Side-chain changes in an antibody against a DUF3892 domain-containing protein

A loop tyrosine stands out at this site on the target, a DUF3892 domain-containing protein, offering the antibody both a ring to lean on and a hydroxyl for hydrogen bonding.

Target sequence: MAKWADYGISAVRYNAAHTHINRVRAHPDNGDTIGAAVEYERAVIVKAIKDGYSFITIVSSGGNWQKGQPVYIIKVNGVEYIKTVDNGKEQDNLENLPEF

Starting antibody Fv: VH: EVQLVESGGGLVQPGGSLRLSCAASGFTFSNFSMNWVRQAPGKGLEWVGEIKGRYNGYTTHYAESVKGRFTISRDDSKNSLYLQMNSLKTEDTAVYYCARLLKVASYLQGRPVPESPWGQGTTVTVSS VL: DIVMTQTPLSLSVTPGQPASISCKSSQSLLDEFGTQRLNWVLQKPGQSPQRLIYEASNRDSGVPDRFSGSGSGTDFTLKISRVEAEDVGVYYCMQSLDLPTFGQGTKLEIK

Predicted starting complex, target first:
Amino acid sequence: MAKWADYGISAVRYNAAHTHINRVRAHPDNGDTIGAAVEYERAVIVKAIKDGYSFITIVSSGGNWQKGQPVYIIKVNGVEYIKTVDNGKEQDNLENLPEF
Amino acid sequence: EVQLVESGGGLVQPGGSLRLSCAASGFTFSNFSMNWVRQAPGKGLEWVGEIKGRYNGYTTHYAESVKGRFTISRDDSKNSLYLQMNSLKTEDTAVYYCARLLKVASYLQGRPVPESPWGQGTTVTVSS
Amino acid sequence: DIVMTQTPLSLSVTPGQPASISCKSSQSLLDEFGTQRLNWVLQKPGQSPQRLIYEASNRDSGVPDRFSGSGSGTDFTLKISRVEAEDVGVYYCMQSLDLPTFGQGTKLEIK
């Protein structure tokens, strides 16, 4: 398995309004393997992306990880969000990742 | 092998313009923030500016000494970083380095510690 | 801007003897996650700069264990336990808490 990013995000926990991420489960991408999940707060992910680390969503299918979408910091009306697509909405959005 | 190679330096008169390039190879260029750092003759290192990568919206930041005169851009399809220098002053005379100044994230588990490469530099001389 | 101040600006050291370089910042370099955002960079004669130490105390790959970094907050130190001829060059501290800034440099020479 080729390295897709520095980390893969497999699951997400949103706030009650579903507008911001509280926490994610993220795994190091070792190239040949996807490492064990660690839960991180949103602020850690934002900091890591700003520090130059890449994140991608990953989805488990048939006992294997599948490559998802890159995770970006995108500003909407001056506020930073973490998203896989620039959709203009004032919210975080990692699409259809499982919630925990 | 990770490499950065600067070009485009030369002699230019005060008030003139010059465009520097940096060719990158050996890594996924679009993922990384890239930096220009300069060193005047006999002097220390001075950060000039940065441009963020694709995951950070390609935003730019500049040292106050160059703001409004210098513009950093990138072309990820060509693995290239650029520095457009306008309204040049004699104090802009320096060797200009492109560099990857990646911050290591000790707050992440299993983090890679990527190389922090610098190019060999290109010389800009601003003189009458 | 965060101002970085190095002392001394020049060192002349007999081979095999220790060397110590101080770096002070105008504000704390501790980030919100407990990381000291201080780096040490070496520029050997005729060469491009290279990172030696990140996060105040972690040696970069291939850096000999005679180099050690320490400190926190605003006060940082680089030590070389036994200086060798290959250690000559200019040592810079650089903060990466905000937009990067460098110290003035410390020139290390062998006498």
């Amino acid at each position: 398995m080729a390295k897709w990013a520095d980390y893969g995000i497999s699951a997400v926990r949103y706030n009650a309004a579903h507008t911001h991420i509280n926490r994610v489960r993220a795994h190091p991408d070792n190239g040949d393997t996807i490492g064990a999940a660690v839960e991180y707060e949103r602020a850690v992910i934002v900091k890591a992306i700003k520090d130059g680390y890449s994140f991608i969503t990953i989805v488990s299918s048939g006992g294997n990880w599948q490559k998802g979408q890159p995770v970006y910091i995108i500003k909407v009306n001056g506020v930073e969000y973490i998203k896989t697509v620039d959709n203009g909405k004032e919210q975080d959005n990692l699409e259809n990742l499982p919630e925990f | 092998e990770v490499q950065l190679v600067e070009s485009g330096g030369g002699l230019v008169q005060p008030g003139g313009s010059l465009r520097l390039s940096c060719a990158a190879s050996g890594f996924t260029f679009s993922n990384f923030s890239m930096n220009w750092v300069r060193q005047a003759p006999g002097k220390g290192l001075e950060w000039v500016g940065e441009i963020k990568g694709r995951y950070n919206g390609y935003t730019t930041h500049y040292a106050e000494s160059v703001k409004g005169r210098f513009t950093i851009s990138r072309d990820d399809s060509k693995n290239s970083l650029y520095l457009q220098m306008n309204s040049l002053k004699t104090e802009d005379t320096a060797v200009y380095y492109c560099a990857r100044l990646l911050k290591v994230a000790s707050y992440l588990q299993g983090r890679p510690v990527p190389e922090s490469p610098w190019g060999q530099g290109t010389t800009v001389t601003v003189s009458s | 801007d965060i101002v970085m101040t190095q002392t001394p600006l020049s060192l002349s050291v007999t081979p095999g003897q220790p060397a110590s370089i101080s770096c002070k910042s105008s504000q704390s370099l501790l980030d919100e996650f407990g990381t000291q955002r201080l780096n040490w960079v070496l520029q050997k004669p005729g060469q491009s700069p290279q990172r030696l130490i990140y996060e105040a105390s972690n040696r970069d790959s291939g850096v000999p264990d005679r180099f050690s970094g320490s400190g926190s907050g605003t006060d940082f130190t680089l030590k070389i336990s036994r200086v060798e001829a290959e250690d000559v060059g200019v040592y810079y501290c650089m903060q990466s808490l905000d937009l990067p800034t460098f110290g003035q440099g410390t020139k290390l020479e062998i006498k």

That tyrosine is Y53. Target residues have no prefix, while H: and L: mark the antibody's heavy and light chains, each numbered sequentially. CDR-H3 reaches Y53, Y7, Y40 and the helix bearing V44, K47, A48 and D51. CDR-L1 meets the same helix, and CDR-H2 lies by Y72 and I73. The structures and the effect of each change are inferred by computation, not measured. Each candidate is compared with the parent sequence, the best design so far, and its changes are carried forward only if it improves on that design.

1. Here's what H:Y107W with L:F33Y does to this binder: it sharply lowers predicted affinity. H:Y107 lies against V44, K47 and A48 and hydrogen-bonds to D51, while L:F33 also covers V44 and K47. Larger side chains may crowd this helix, but the candidate has no reliable modelled placement to show it.

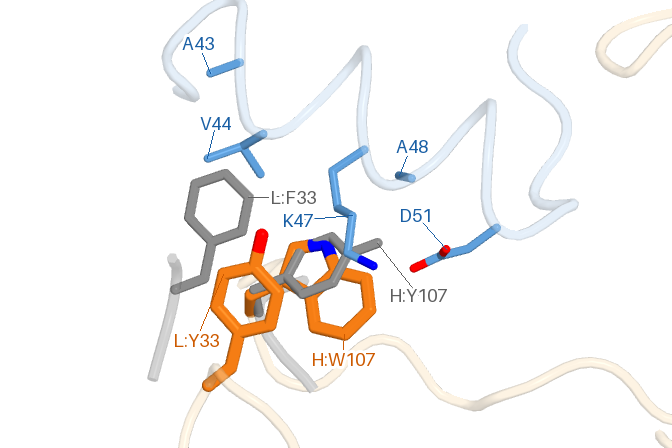
H:Y107W and L:F33Y beside V44, K47, A48 and D51, with old side chains gray, new ones orange and target residues blue. These views use one predicted model apiece and draw its polar contacts as dashes; the text goes by what most predictions agree on, which may be fewer bonds.

2. The predicted affinity conferred by H:F32L with L:R37W roughly equals that of the parent sequence, which stays. Leucine loses a faint contact with G52, and tryptophan gives up the arginine's salt bridge to D51. Some CDR-H3 hydrogen bonds also go. Perhaps in compensation, H:K103 now pairs with D51, and a positive charge near K47 is removed.

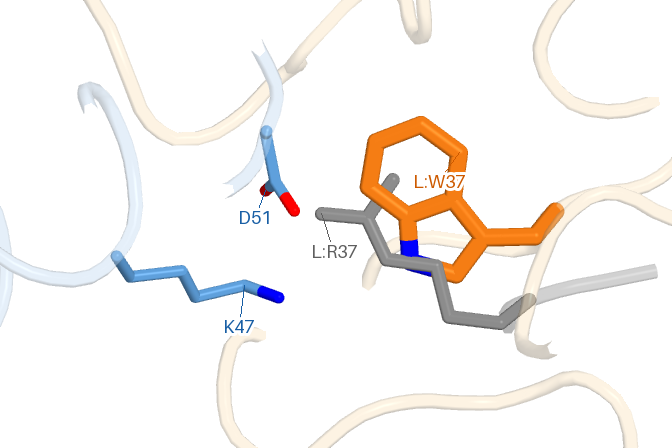
L:R37W beside K47 and D51.

3. Under H:V104A with H:P112L, predicted binding is worse. H:V104 only grazes Y53, whereas H:P112 rests on D6 and Y53 and hydrogen-bonds to Y53 through its backbone. The new contacts are uncertain, but losing proline's rigid ring may loosen the loop.

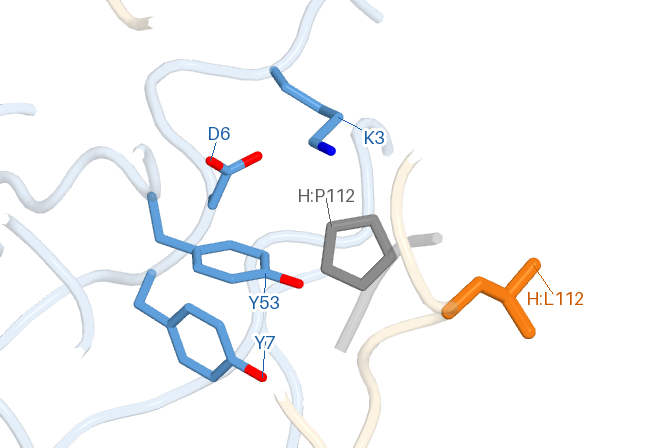
H:P112L beside K3, D6, Y7 and Y53.

4. H:Y107S with H:L108K greatly lowers predicted affinity. Serine removes the ring covering the helix, and lysine puts a charge where leucine meets Y7 and Y40. Either could explain why no dependable binding arrangement emerges.

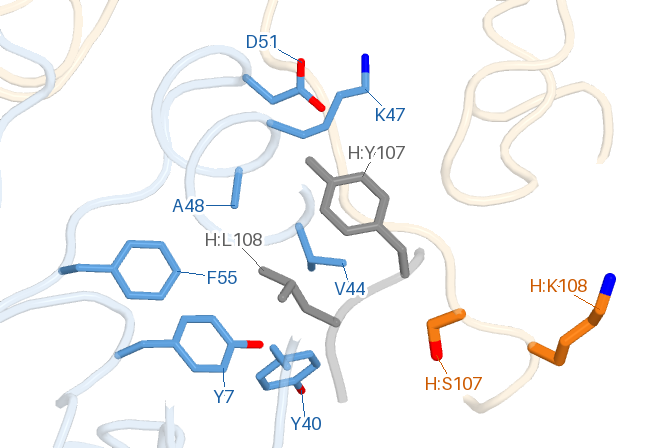
H:Y107S and H:L108K laid onto the parent's pose, near Y7, Y40, V44, K47 and D51.

5. The computed affinity conferred by H:Y55L with H:L108M trails that of the parent sequence. Leucine replaces the ring spanning S54, P70 and Y72, and methionine brings a more flexible chain to the Y7 and Y40 patch. Both are hydrophobic, so shape may be the issue, though the new geometry is unresolved.

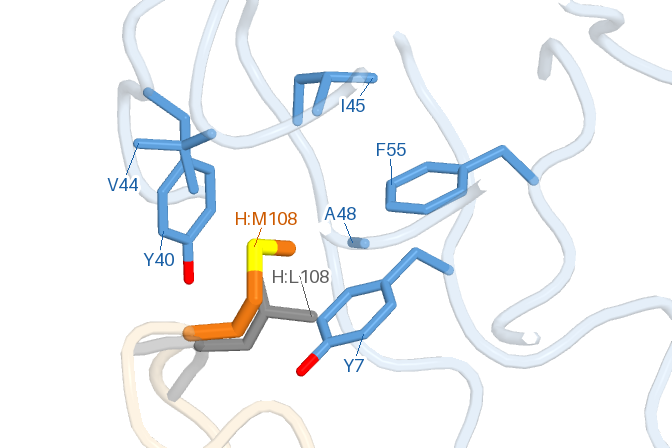
H:L108M among Y7, Y40, V44, A48 and F55.

6. Under H:V104I with H:R111Y, predicted binding is better, and this becomes the parent sequence. Isoleucine still just brushes Y53, and tyrosine keeps the backbone hydrogen bond to Y7. Nearby, the H:G110 backbone gains a bond to Y7, while H:L108 leaves A48. The pair may help by resettling the loop.

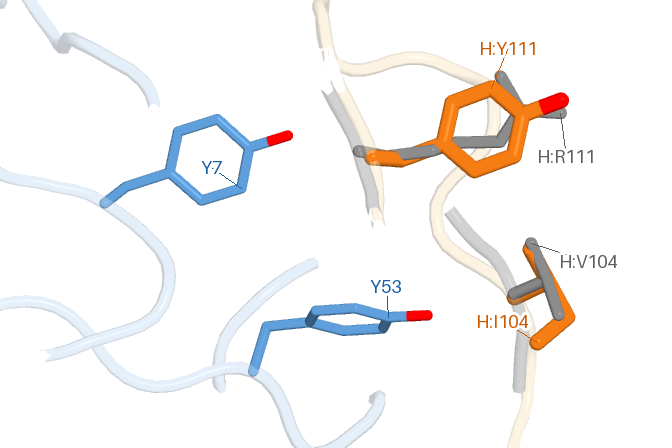
H:R111Y and H:V104I beside Y7 and Y53.

7. Here's what H:F32V with H:Y111R does: it lowers expected affinity. The restored arginine lies against D6, Y7 and Y53 and forms a salt bridge with D6, but approaches the like-charged K3. The H:G110 bond to Y7 disappears, as does the light touch of H:F32 on G52. These costs may outweigh the added contacts.

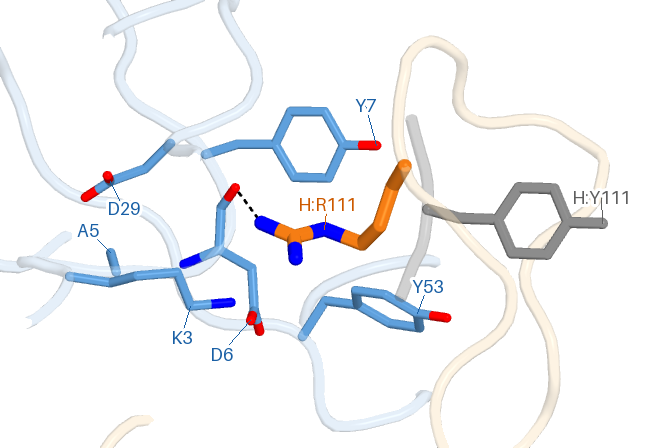
H:Y111R beside K3, D6, Y7 and Y53.

8. The predicted affinity conferred by H:Y55I with H:Y107V falls far below that of the parent sequence. Smaller, branched side chains replace the rings on Y72 and the helix, and valine has no hydroxyl to offer D51. These are plausible causes, although the antibody cannot be placed with confidence.

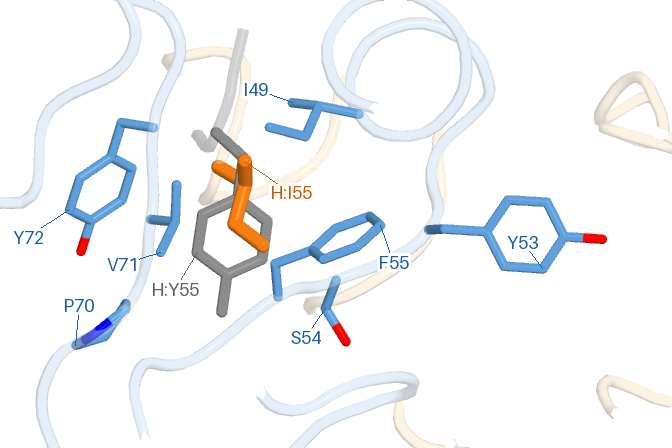
H:Y55I beside I49, S54, P70 and Y72.

9. Under H:K103R with H:P114V, modelled binding is much worse. Arginine adds a salt bridge to D51, and valine loses proline's slight contact with Y53. H:L108 gains packing, but the hydrogen bonds from H:Y107 to the A48 backbone and from H:G110 to Y7 vanish. A shifted loop may cost more than the salt bridge returns.

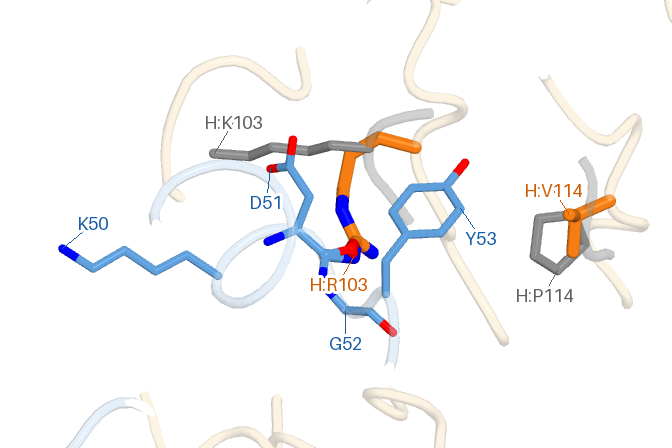
H:K103R and H:P114V beside K50, D51, G52 and Y53.

10. H:L108I with H:P112W steeply lowers predicted affinity, leaving no trustworthy complex. Isoleucine moves the branch point of the side chain facing Y7 and Y40, and bulky tryptophan replaces the proline against Y53. Either may spoil a close fit.

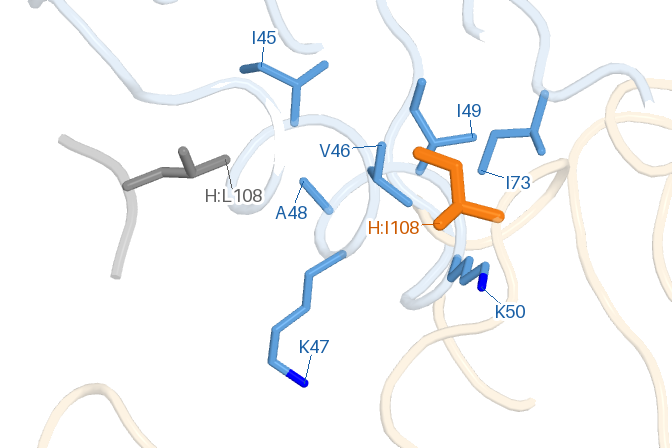
H:L108I laid onto the parent's pose, with I45, A48, I49 and I73 drawn.

11. The expected affinity conferred by H:Y55S with H:I104V trails that of the parent sequence. Serine keeps the backbone bond with I73 but loses the ring's contacts with S54, P70 and Y72. Valine still skims Y53, and the H:G110 bond to Y7 goes. New contacts from H:N31 to S54 and H:R54 to Y72 apparently do not cover the loss.

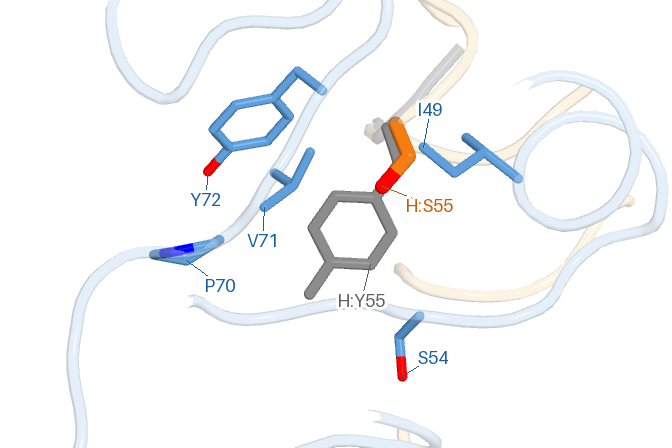
H:Y55S beside I49, S54, P70 and Y72.

12. Under H:I104Y with L:E32W, predicted binding is far worse. H:I104 sits at the edge of Y53, and L:E32 rests against K47. The new arrangement is unclear, but large rings may not fit, and K47 loses an oppositely charged neighbor.

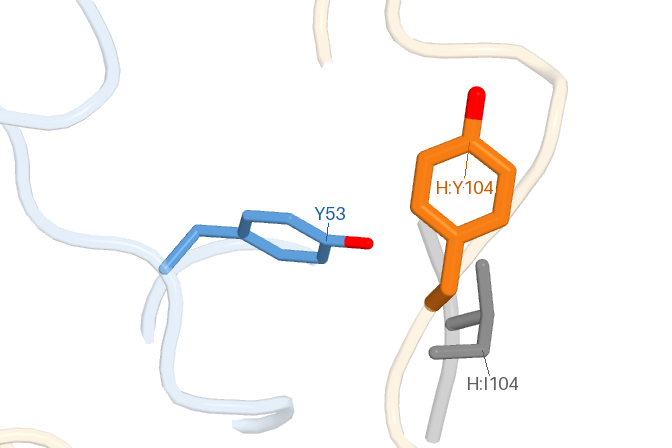
H:I104Y beside Y53.

13. Here's what H:Y111D with L:R37K does: it greatly lowers computed affinity. Aspartate loses the backbone bond to Y7 and only grazes N30, while lysine drops the salt bridge to D51. Hydrogen bonds from H:Y55 to I73 and H:G110 to Y7 also go, along with H:P112 packing on Y53. Despite gains at S54 and A48, this suggests a widely disturbed interface.

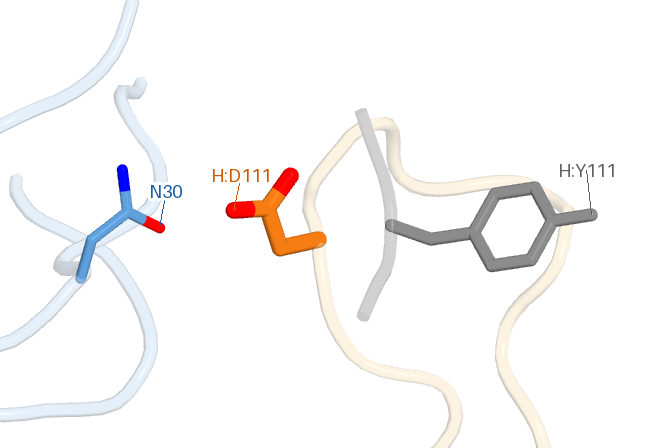
H:Y111D near N30, with the old binder laid onto the new pose.

14. The predicted affinity conferred by H:I104V with H:A105S lags far behind that of the parent sequence. Valine remains at the fringe of Y53. Serine keeps alanine's backbone bond to Y53, but neither it nor H:P112 packs there now, and H:G110 releases Y7. A polar hydroxyl may suit this spot less well than alanine's methyl group.

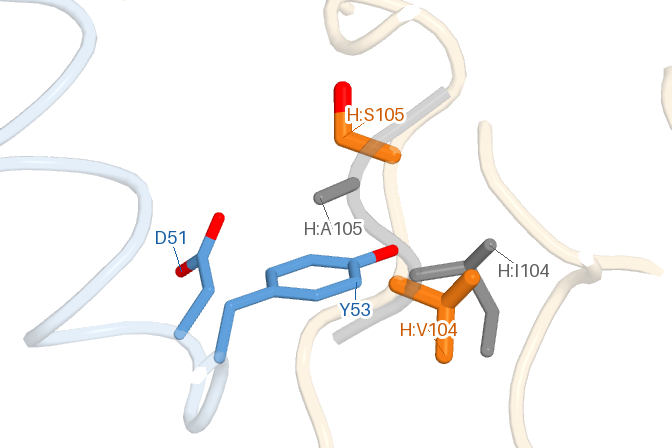
H:A105S and H:I104V beside D51 and Y53.

15. Under H:L102V with H:P114K, predicted binding is better, and both changes enter the parent sequence. Valine gives up only marginal contacts with D51 and G52. Where proline hardly reached Y53, lysine lies against it and forms a salt bridge with D6. A long carbon chain with a positive tip plausibly suits this pairing of ring and acid, though valine may contribute too.

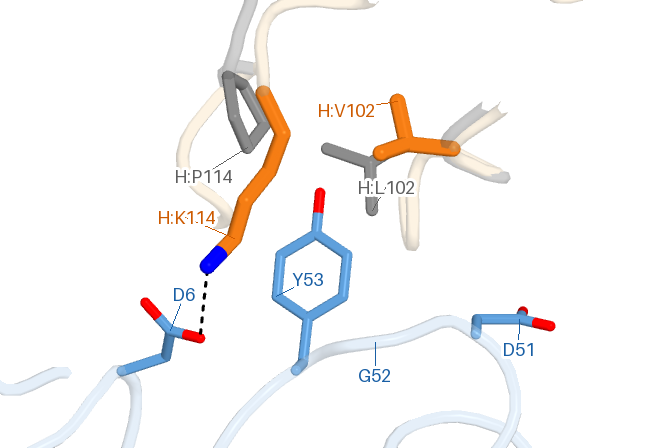
H:P114K and H:L102V beside D6, D51, G52 and Y53.

16. H:Y55N with H:Q109T raises predicted affinity, giving a new parent sequence. Asparagine nestles against I49 and I73 and hydrogen-bonds to the I73 backbone. Threonine preserves glutamine's contact with V38 and its backbone bonds to Y7 and Y40. H:R54 now meets Y72, and H:N31 and H:F32 meet G52, although L:R37 loses its salt bridge. The smaller side chains may let the heavy chain settle closer.

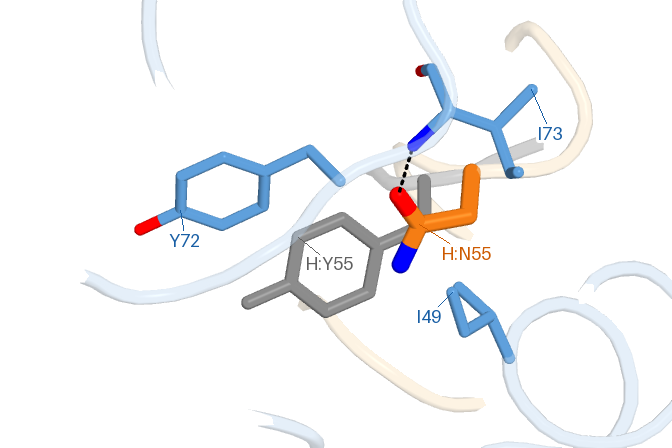
H:Y55N beside I49, Y72 and I73, with the old binder laid onto the new pose.

17. The computed affinity conferred by H:R54Y with H:L108D falls far short of that of the parent sequence. Tyrosine replaces the arginine on Y72, and aspartate replaces the leucine against Y7 and Y40. Burying a charge against those rings is probably costly, but the modelled complex is too uncertain to confirm this.

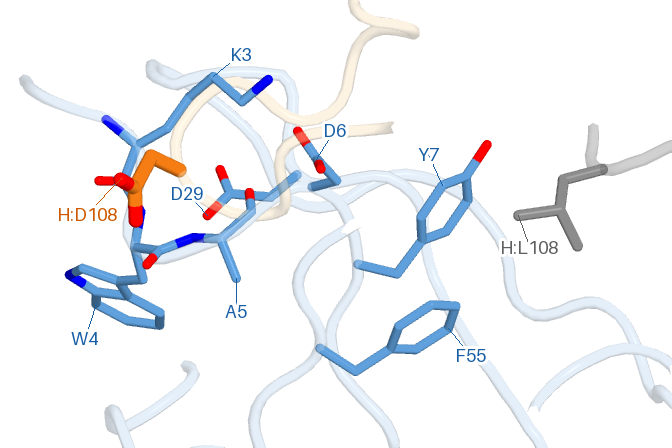
H:L108D laid onto the parent's pose, with K3, W4, D6, Y7 and F55 drawn.

18. Under H:Y107F with H:P112G, predicted binding is much worse. Phenylalanine lacks the hydroxyl that bonds to D51, and glycine removes the rigid ring against D6 and Y53. Either loss could matter, and no reliable placement remains to inspect.

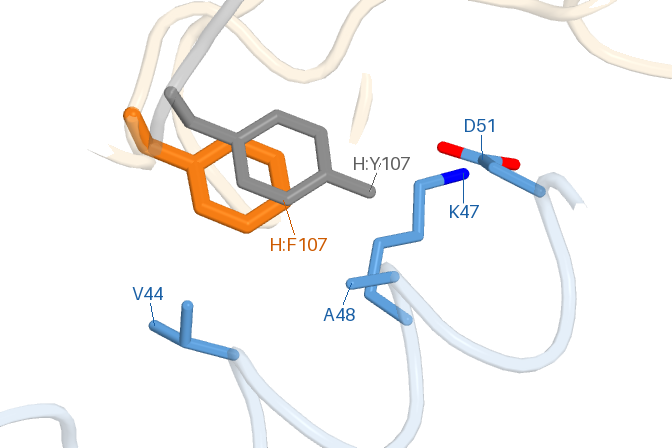
H:Y107F beside V44, K47, A48 and D51.

The best design is candidate 16, predicted to bind far better than the start. It carries H:Y55N, H:L102V, H:V104I, H:Q109T, H:R111Y and H:P114K.

Final sequence: VH: EVQLVESGGGLVQPGGSLRLSCAASGFTFSNFSMNWVRQAPGKGLEWVGEIKGRNNGYTTHYAESVKGRFTISRDDSKNSLYLQMNSLKTEDTAVYYCARLVKIASYLTGYPVKESPWGQGTTVTVSS VL: DIVMTQTPLSLSVTPGQPASISCKSSQSLLDEFGTQRLNWVLQKPGQSPQRLIYEASNRDSGVPDRFSGSGSGTDFTLKISRVEAEDVGVYYCMQSLDLPTFGQGTKLEIK

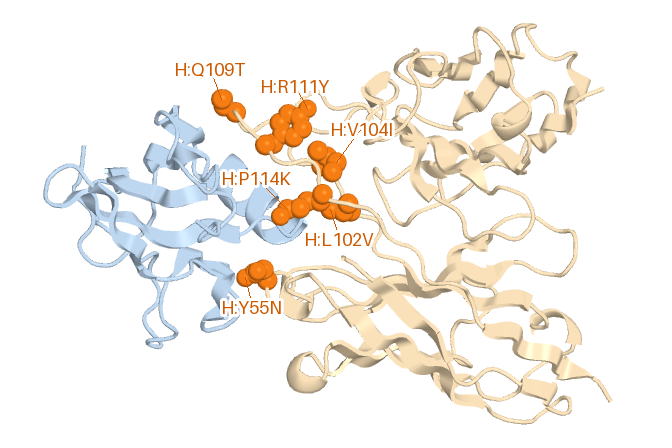
The final complex, with the target pale blue, the binder pale orange and side chains that differ from the start as orange spheres.

Against this target, the predictions favor an interface carried by CDR-H3. It offers tyrosine at H:107 to the helix and D51, leucine at H:108 to Y7 and Y40, and alanine at H:105 and proline at H:112 to Y53. The backbone from H:109 to H:111 hydrogen-bonds to Y7, an arrangement seen in full with isoleucine at H:104 and tyrosine at H:111. The favored design also has a long, positive side chain at H:114 for D6, a small amide at H:55 for the I73 backbone, and L:E32 and L:F33 against K47.

The predictions disfavor candidates that replace H:Y107, H:L108 or H:P112, even with similar residues, or that put a hydroxyl at H:105 or gain a salt bridge while losing the loop's hydrogen bonds. Because the changes come in pairs, each preference at a single position remains an inference.